Shaping a nanobody against a moss PC4 domain

A phenylalanine wedged between lysines on a beta strand was the most distinctive feature of the site, an oily ring amid flexible positive charges. It belonged to the target, a transcriptional coactivator p15 (PC4) C-terminal domain-containing protein from Bryopsida. All structures and binding outcomes here were computed, and none was measured.

Target sequence: MPKRKGNATNHSDEDEEGTNHNQKTISGDGDSVVAVELSRNRKVVVKKFKGKVFVDIREFFNKEGNELPGKKGISLPLDQWKMFQSHFTGIQELIQSLN

Starting nanobody: QVQLVESGGGLVQAGGSLRLSCAASGFTSDNLYVYWYRQAPGKEREWVAAINIRSGSTRYADSVKGRFTISRDNAKNTVYLQMNSLKPEDTAVYYCNVIEFVGPTDYEEYWGQGTQVTVSA

Predicted complex (target, then binder):
């Protein structure tokens, strides 16, 4: 069996201006929460639109303290996120086999 | 068809007050960020204030904190900029700018035509 490494994922979000909290940045009125900062401008954001939840992995840019989605990325509806989640171990094994 | 109309500009003496309005129509969503920008002759456009329409959260540029207040009247689809203690350096054309989220990763951006504010010494 391929070797698998489980890493604890800690996320750390920048505070929103004028608030005293360690919450993820909320960009669209509380319908959007930054879950992971992958790099300076690439993030995993959990968002709600018209009652549906999406996981968005994307480049973002800043407009006066508000983060806006860039054109590079993918937004996964919840069923596709669950599909990804159910295959995470297999993806990790493939990563190990190609290193 | 989305339209943004700024109003309330004019001439005022230093120390005076004005209230600008940004009247919005044609939006299909209340998931909006509304910004005020200003541009003085020969200068780059600069951000002044922002409001999240749904949450009511506000932000201000340092140069206007304590003097300007952005607010909303959702029943009238109007955002206001109350400008107090005006200074000659506040002289500019003021623009309303709106980001409307129209999909999970999609937004549209709109600009108004601007309203002139002139503050005399």
């Amino acid at each position: 069996m391929p070797k698998r490494k489980g890493n604890a994922t800690n996320h750390s979000d920048e505070d929103e201006e004028g608030t005293n909290h360690n919450q993820k940045t909320i960009s669209g009125d509380g319908d959007s929460v930054v879950a992971v900062e992958l790099s300076r401008n690439r993030k995993v954001v959990v968002k709600k639109f018209k009652g549906k939840v999406f996981v968005d992995i994307r480049e973002f840019f800043n407009k006066e303290g508000n983060e806006l989605p860039g054109k590079k990325g993918i937004s996964l509806p919840l069923d596709q996120w669950k599909m990804f989640q159910s295959h995470f171990t297999g993806i990790q094994e493939l990563i190990q086999s190609l290193n | 068809q989305v339209q943004l109309v700024e109003s309330g500009g004019g001439l005022v003496q230093a120390g005076g007050s004005l209230r600008l309005s940004c009247a919005a129509s044609g939006f299909t969503s209340d998931n909006l960020y509304v910004y005020w920008y200003r541009q003085a002759p020969g200068k780059e456009r600069e951000w002044v204030a922002a409001i999240n329409i749904r949450s009511g959260s506000t932000r201000y540029a340092d140069s206007v904190k304590g003097r300007f207040t952005i607010s909303r009247d959702n029943a009238k689809n109007t955002v206001y900029l109350q400008m107090n203690s005006l200074k000659p350096e506040d002289t500019a054309v003021y623009y309303c700018n709106v980001i409307e989220f129209v999909g999970p990763t999609d937004y549209e951006e709109y600009w108004g035509q601007g309203t002139q504010v002139t503050v005399s010494a």

Residues were numbered sequentially along each chain, without an antibody numbering scheme. Each step mutated the current lead, the best binder so far, and was judged against it. Modelling gave the starting nanobody no reliable position on the target.

The first step changed Phe101 to Asp, Val102 to Tyr and Thr105 to Leu in CDR3, the third binding loop, and loosened predicted binding. Neither version docked convincingly, so contacts offered no explanation.

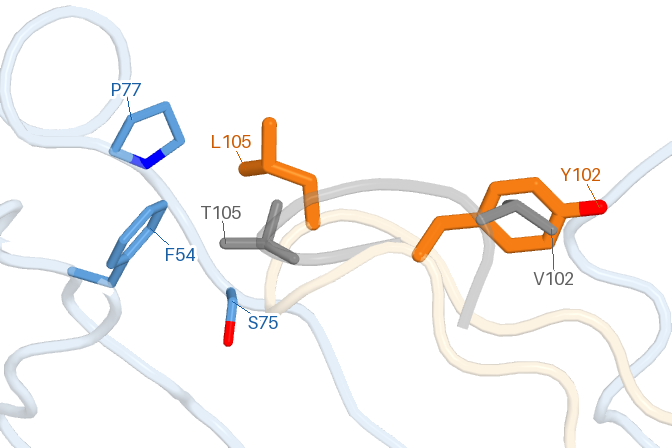
Thr105 to Leu and Val102 to Tyr near target Phe54, Ser75 and Pro77, with old side chains gray, new ones orange and target residues blue. These views use one predicted model apiece and draw its polar contacts as dashes; a bond that most other predictions lack is treated as absent in the text.

Tyr33 to Asn, in CDR1, impaired modelled binding. A small amide replaced a broad ring, but the binder's placement remained uncertain.

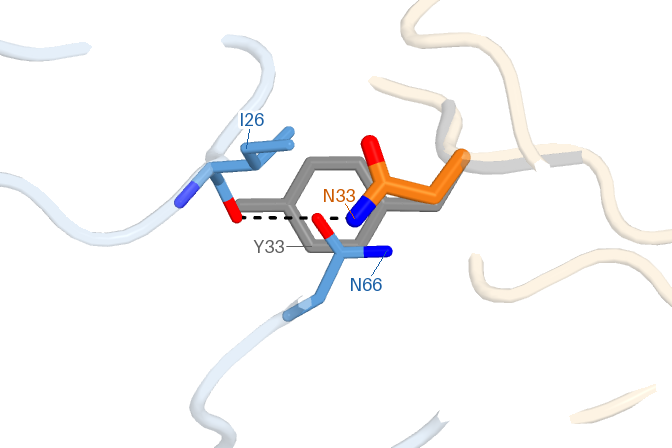
Tyr33 to Asn near target Ile26 and Asn66.

Predicted binding after Ile99 to Phe, in CDR3, was weaker. With no trustworthy pose, the reason stayed unknown.

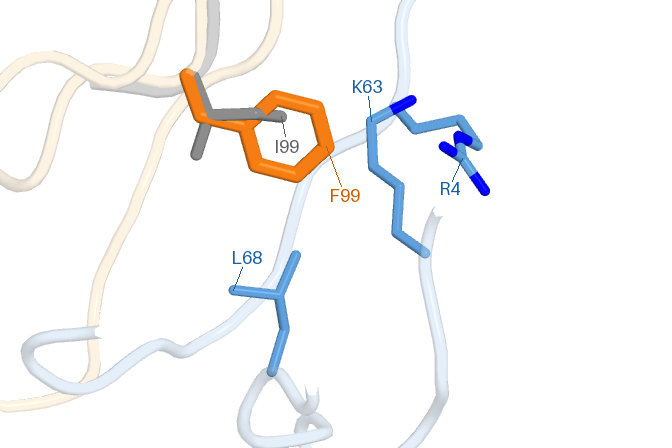
Ile99 to Phe near target Arg4, Lys63 and Leu68.

With Asn31 to Phe in CDR1, the computed interaction was essentially undisturbed. An aromatic ring alone did not settle the binder, and the starting design remained the lead.

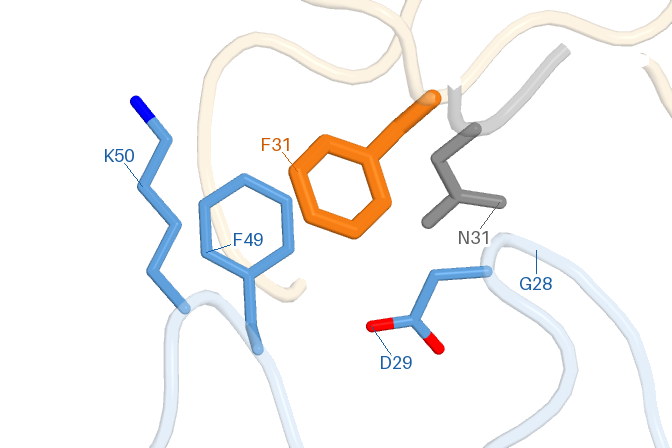
Asn31 to Phe near target Asp29, Phe49 and Lys50.

Once Val102 to Ala was in CDR3, expected affinity was about the same. Trimming this side chain left the pose unresolved, and the mutation was not kept.

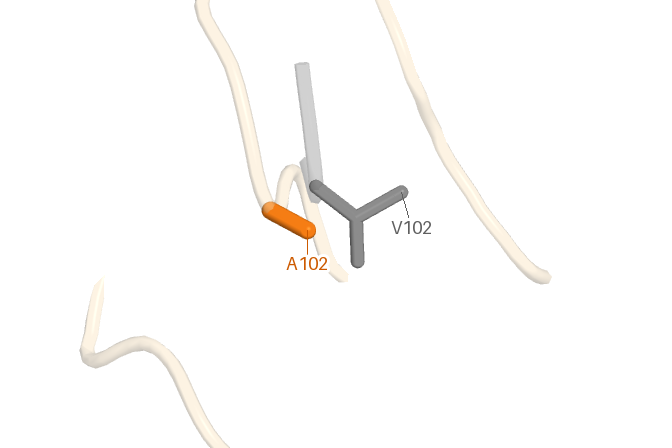
Val102 to Ala, with no target residue close enough to draw.

The binder with Tyr35 to Phe in CDR1, Asn52 to His in CDR2 and Asn97 to Leu in CDR3 was predicted to bind less avidly than the current lead. Hydrogen-bonding groups were removed or altered, but no dependable pose showed which mattered.

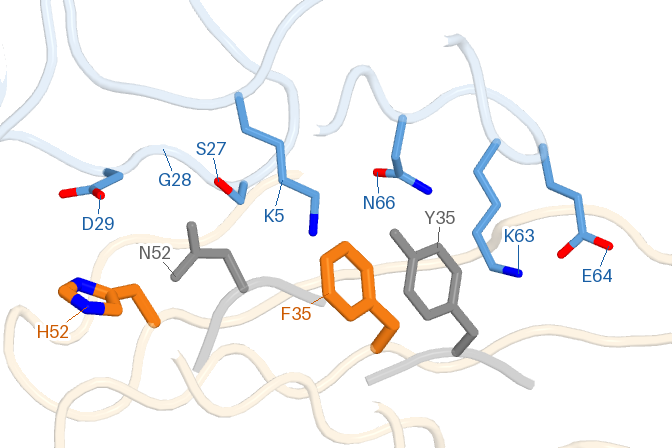
Tyr35 to Phe and Asn52 to His near target Ser27, Lys63 and Asn66.

Engineered into CDR1, Asn31 to Tyr tightened predicted binding and gave a new lead. A credible pose emerged, with Tyr31 resting against the target's Asp31, Phe49 and Lys50 and hydrogen bonding to the Lys50 backbone. Since phenylalanine had made little difference here, the hydroxyl probably mattered, adding a directional bond to the ring's broad contact.

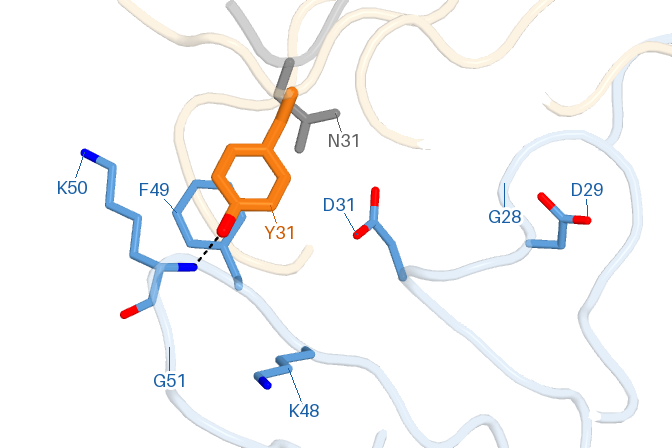
Asn31 to Tyr near target Asp31, Phe49 and Lys50.

Gly103 to Ala, in CDR3, impaired computed binding. The glycine had only grazed the target's Phe49, yet with alanine the pose became unreliable. The loop may have needed glycine's backbone freedom or its lack of bulk.

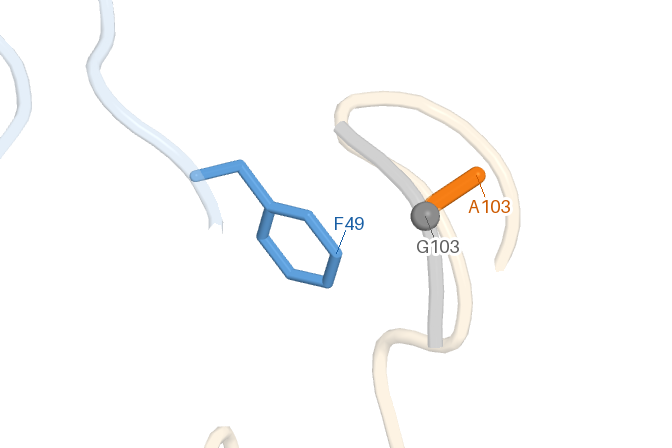
Gly103 to Ala beside target Phe49.

Modelled binding after Gly103 to Pro, Pro104 to Leu and Tyr107 to Phe, all in CDR3, was weaker. Pro104 had lain against the target's Phe49 and Phe54 while its backbone hydrogen bonded to Lys47, and Tyr107 had touched the target's Leu68 and Pro69. The variant had no clear placement, perhaps because moving the proline reshaped the loop.

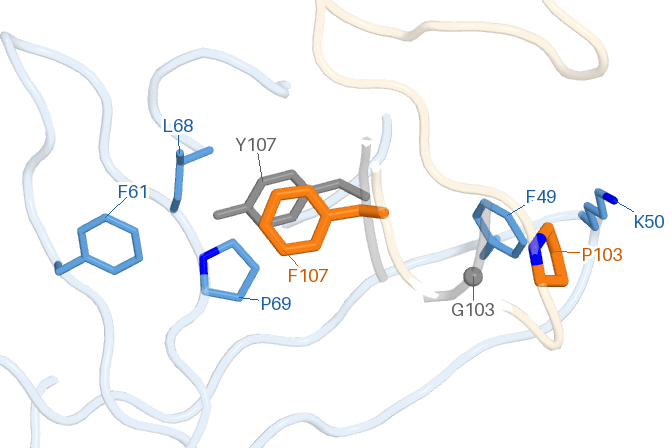
Tyr107 to Phe and Gly103 to Pro near target Phe49, Leu68 and Pro69.

Due to Phe101 to Leu in CDR3, the predicted interaction was undermined. The ring had leaned on the target's Pro69, and without it the docking became doubtful. Flat aromatic faces pair well with proline rings, which a branched leucine may have failed to imitate.

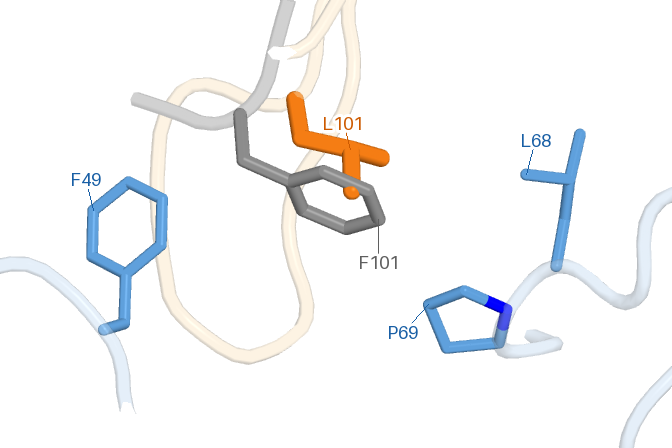
Phe101 to Leu near target Phe49, Leu68 and Pro69.

Once Leu32 to Arg and Tyr33 to Leu were in CDR1 and Thr105 to Ser in CDR3, expected affinity was higher, and this became the lead. The binder shifted. Arg32 brushed the target's Gly28, where leucine had made no steady contact, and position 33 traded a hydrogen bond to the target's Asp31 for contact with Asn66. Thr105 had hydrogen bonded to the target's Arg58, whereas Ser105 bonded to Asp56 and nestled against Arg58 and Pro69. The binder's Tyr35 gained a bond to the target's Lys63 backbone, while its Arg45 lost a salt bridge to Glu64. No single mutation could be credited.

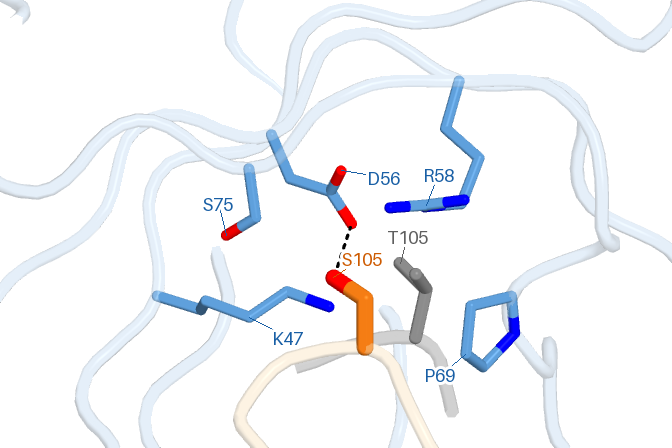
Thr105 to Ser near target Asp56, Arg58 and Pro69.

The binder with Glu108 to Met, Glu109 to Lys and Tyr110 to Arg, late in CDR3, was expected to bind less avidly than the current lead. Glu109 had formed a salt bridge with the target's Lys63, and Glu108 had skimmed Lys3. None of the new residues held a contact as the pose moved. Putting positive charge where an acid had met a lysine was a plausible cause.

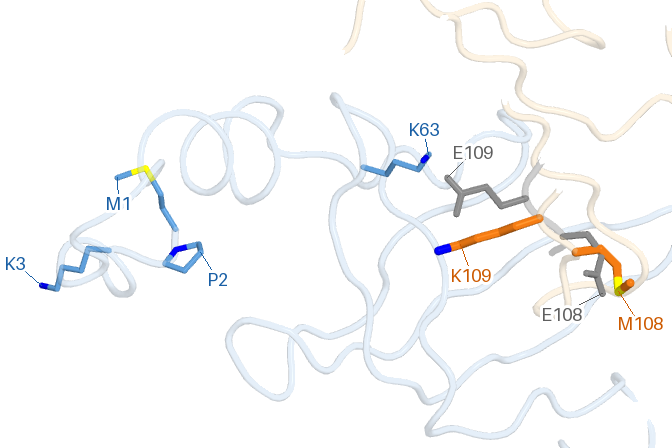
Glu109 to Lys and Glu108 to Met near target Lys3 and Lys63.

Together, Arg54 to His in CDR2 with Pro104 to Gln and Ser105 to Gln in CDR3 greatly loosened predicted binding. Arg54 had touched the target's Asp29, Pro104 its paired phenylalanines and Ser105 its Asp56. No convincing pose survived, possibly because long polar side chains fitted poorly where compact ones had sat.

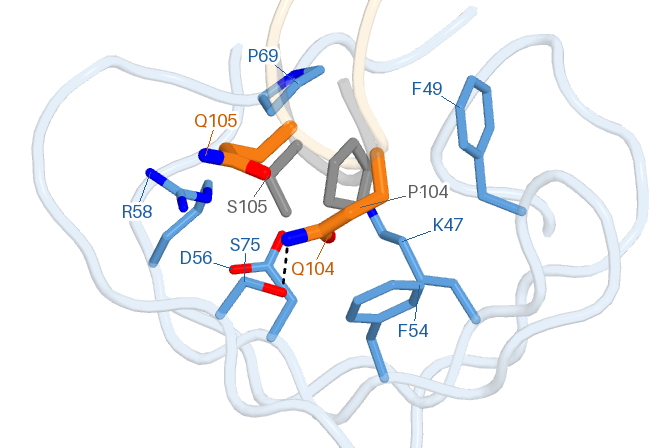
Pro104 to Gln and Ser105 to Gln near target Phe49, Phe54 and Asp56.

Tyr31 to Arg in CDR1, with Phe101 to Met and Ser105 to Gln in CDR3, severely impaired modelled binding. Arg31 made a salt bridge with the target's Asp31 but lost the bond to the Lys50 backbone. Met101 scarcely reached the target's Pro69, whereas phenylalanine had also covered Gly28, Phe49 and Leu68. Gln105 still touched Arg58 but no longer bonded to Asp56. The new charge pair apparently could not repay these losses.

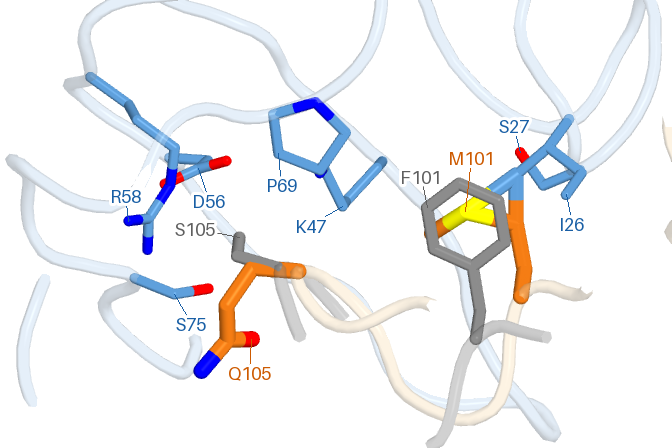
Ser105 to Gln and Phe101 to Met near target Asp56, Arg58 and Pro69.

Predicted binding after Tyr35 to Leu in CDR1, Arg59 to Tyr in CDR2 and Pro104 to Val in CDR3 was far weaker. Leu35 lost tyrosine's hydrogen bonds to the target's Asn66 and Lys63 backbone, and Tyr59 lost arginine's bond to the Glu64 backbone. Val104 still met the target's phenylalanines, but without the bond to Lys47. The shifted binder gained salt bridges elsewhere, which again seemed a poor exchange.

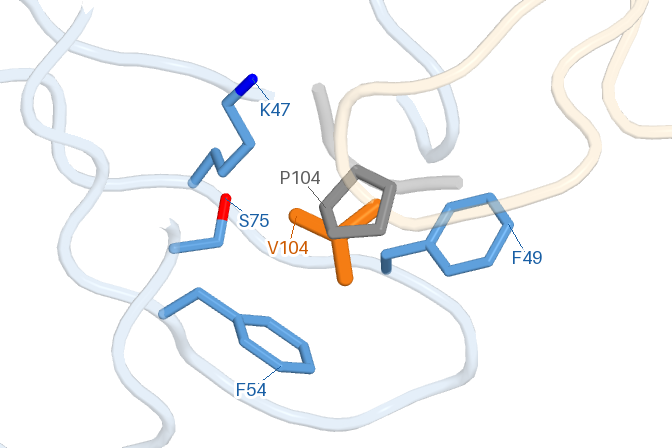
Pro104 to Val near target Lys47, Phe49 and Phe54.

Due to Ser105 to Pro in CDR3, the computed interaction was undermined. Proline stayed against the target's Arg58 and Pro69 and reached Ser75, but could not donate a hydrogen bond to Asp56. The binder's Phe101 also left Phe49 and Pro69, and Pro104 lost its bond to Lys47. Compactness alone seemed insufficient here.

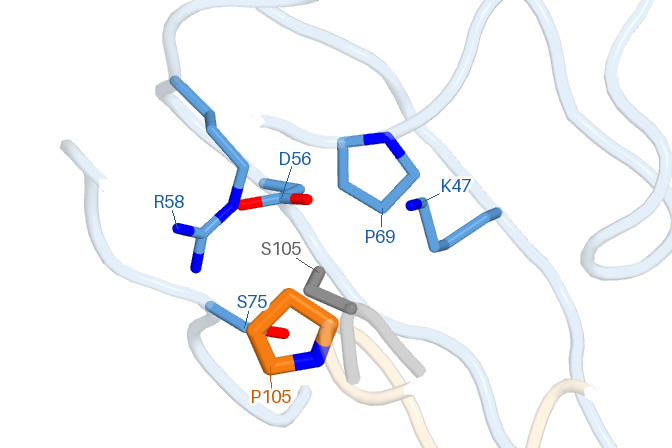
Ser105 to Pro near target Asp56, Arg58 and Ser75.

Once Glu109 to Leu was in CDR3, expected affinity was lower. The salt bridge to the target's Lys63 vanished, the pose shifted, and the binder's Tyr107 left Leu68. This lone mutation suggested that removing the acid was costly even without reversing its charge.

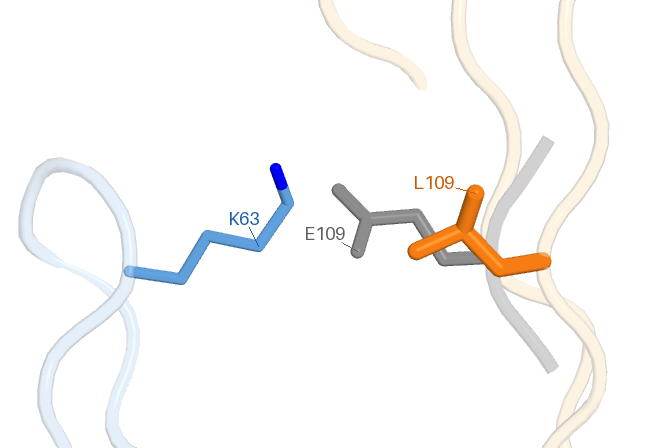
Glu109 to Leu near target Lys63.

The binder with Ile99 to Val in CDR3 was predicted to bind about as avidly as the current lead, which was retained. Isoleucine had pressed against the target's Lys63 and Leu68, while the shorter valine only grazed Lys63. A new contact between the shifted binder's Asn52 and the target's Ile26 may have compensated.

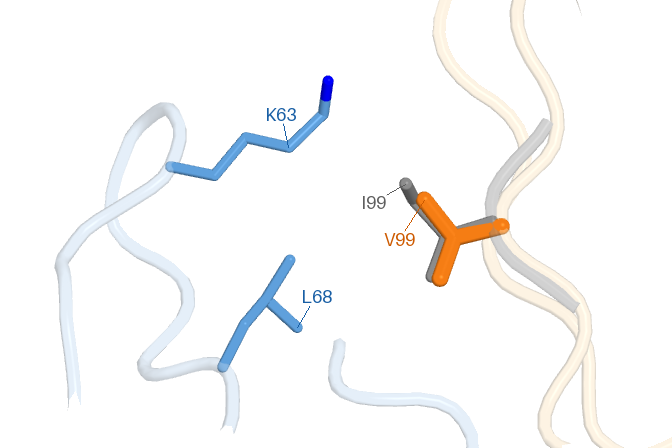
Ile99 to Val near target Lys63 and Leu68.

Engineered together, Ile51 to Glu and Ser57 to Asn in CDR2 and Asp106 to Arg in CDR3 tightened predicted binding and were kept. None of these positions touched the target steadily before or after, so direct contacts did not explain the gain. In the shifted pose, the binder's Asn52 hydrogen bonded to the target's Ile26 backbone, Ser55 met Ile26 and Tyr31 reached Gly30. Meanwhile Phe101 left Phe49, Tyr107 left Leu68 and Pro104 lost its bond to Lys47.

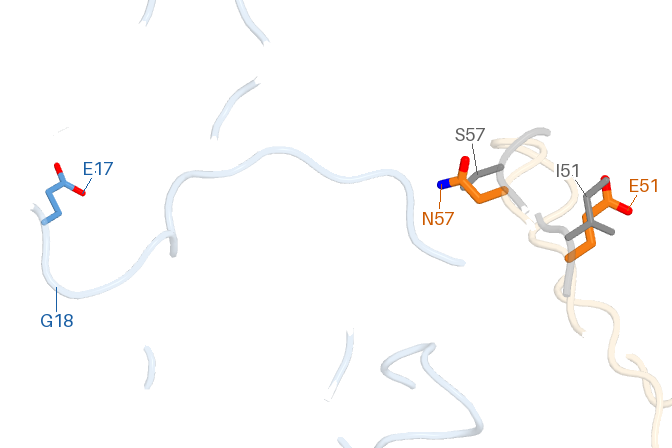
Ser57 to Asn and Ile51 to Glu near target Glu17 and Gly18.

That design was the best overall, carrying Tyr31, Arg32, Leu33, Glu51, Asn57, Ser105 and Arg106. Its predicted binding was far better than the start's, although the modelled interface was only moderately certain.

Final nanobody: QVQLVESGGGLVQAGGSLRLSCAASGFTSDYRLVYWYRQAPGKEREWVAAENIRSGNTRYADSVKGRFTISRDNAKNTVYLQMNSLKPEDTAVYYCNVIEFVGPSRYEEYWGQGTQVTVSA

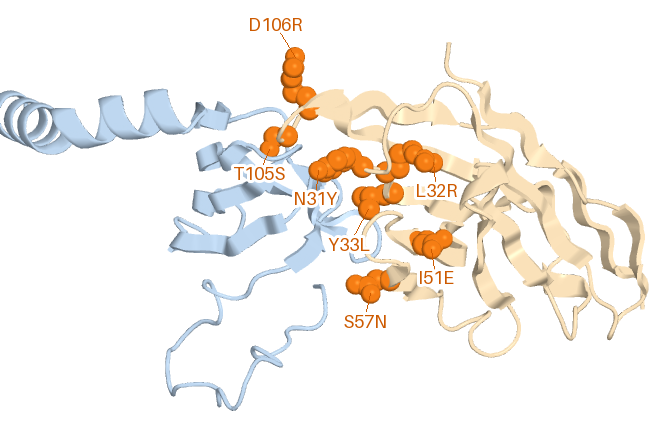
The final complex, with the target pale blue, the binder pale orange and side chains that differ from the start as orange spheres.

The predictions favored a binder that covered the target's nonpolar patches with rings and satisfied the polar groups around them. Tyrosine at binder position 31 suited the target's Phe49 and Lys50 backbone, and phenylalanine at 101 suited Pro69. Glycine at 103 appeared to give the loop room, with proline at 104 against Phe49 and Phe54. Position 105 favored a small hydrogen-bonding side chain, serine finally engaging the target's Lys47, Asp56 and Arg58. The target's Lys63 called for an acid at 109 and was also met by the binder's Tyr35, Tyr37 and Asn97, although their separate contributions were not isolated.

The predictions disfavored leucine at 101, a side chain at 103, proline at 105 and loss of the negative charge at 109. Glutamine at 105 and replacements of Tyr35 or Pro104 also fared poorly, but only in combinations, so those warnings were less certain.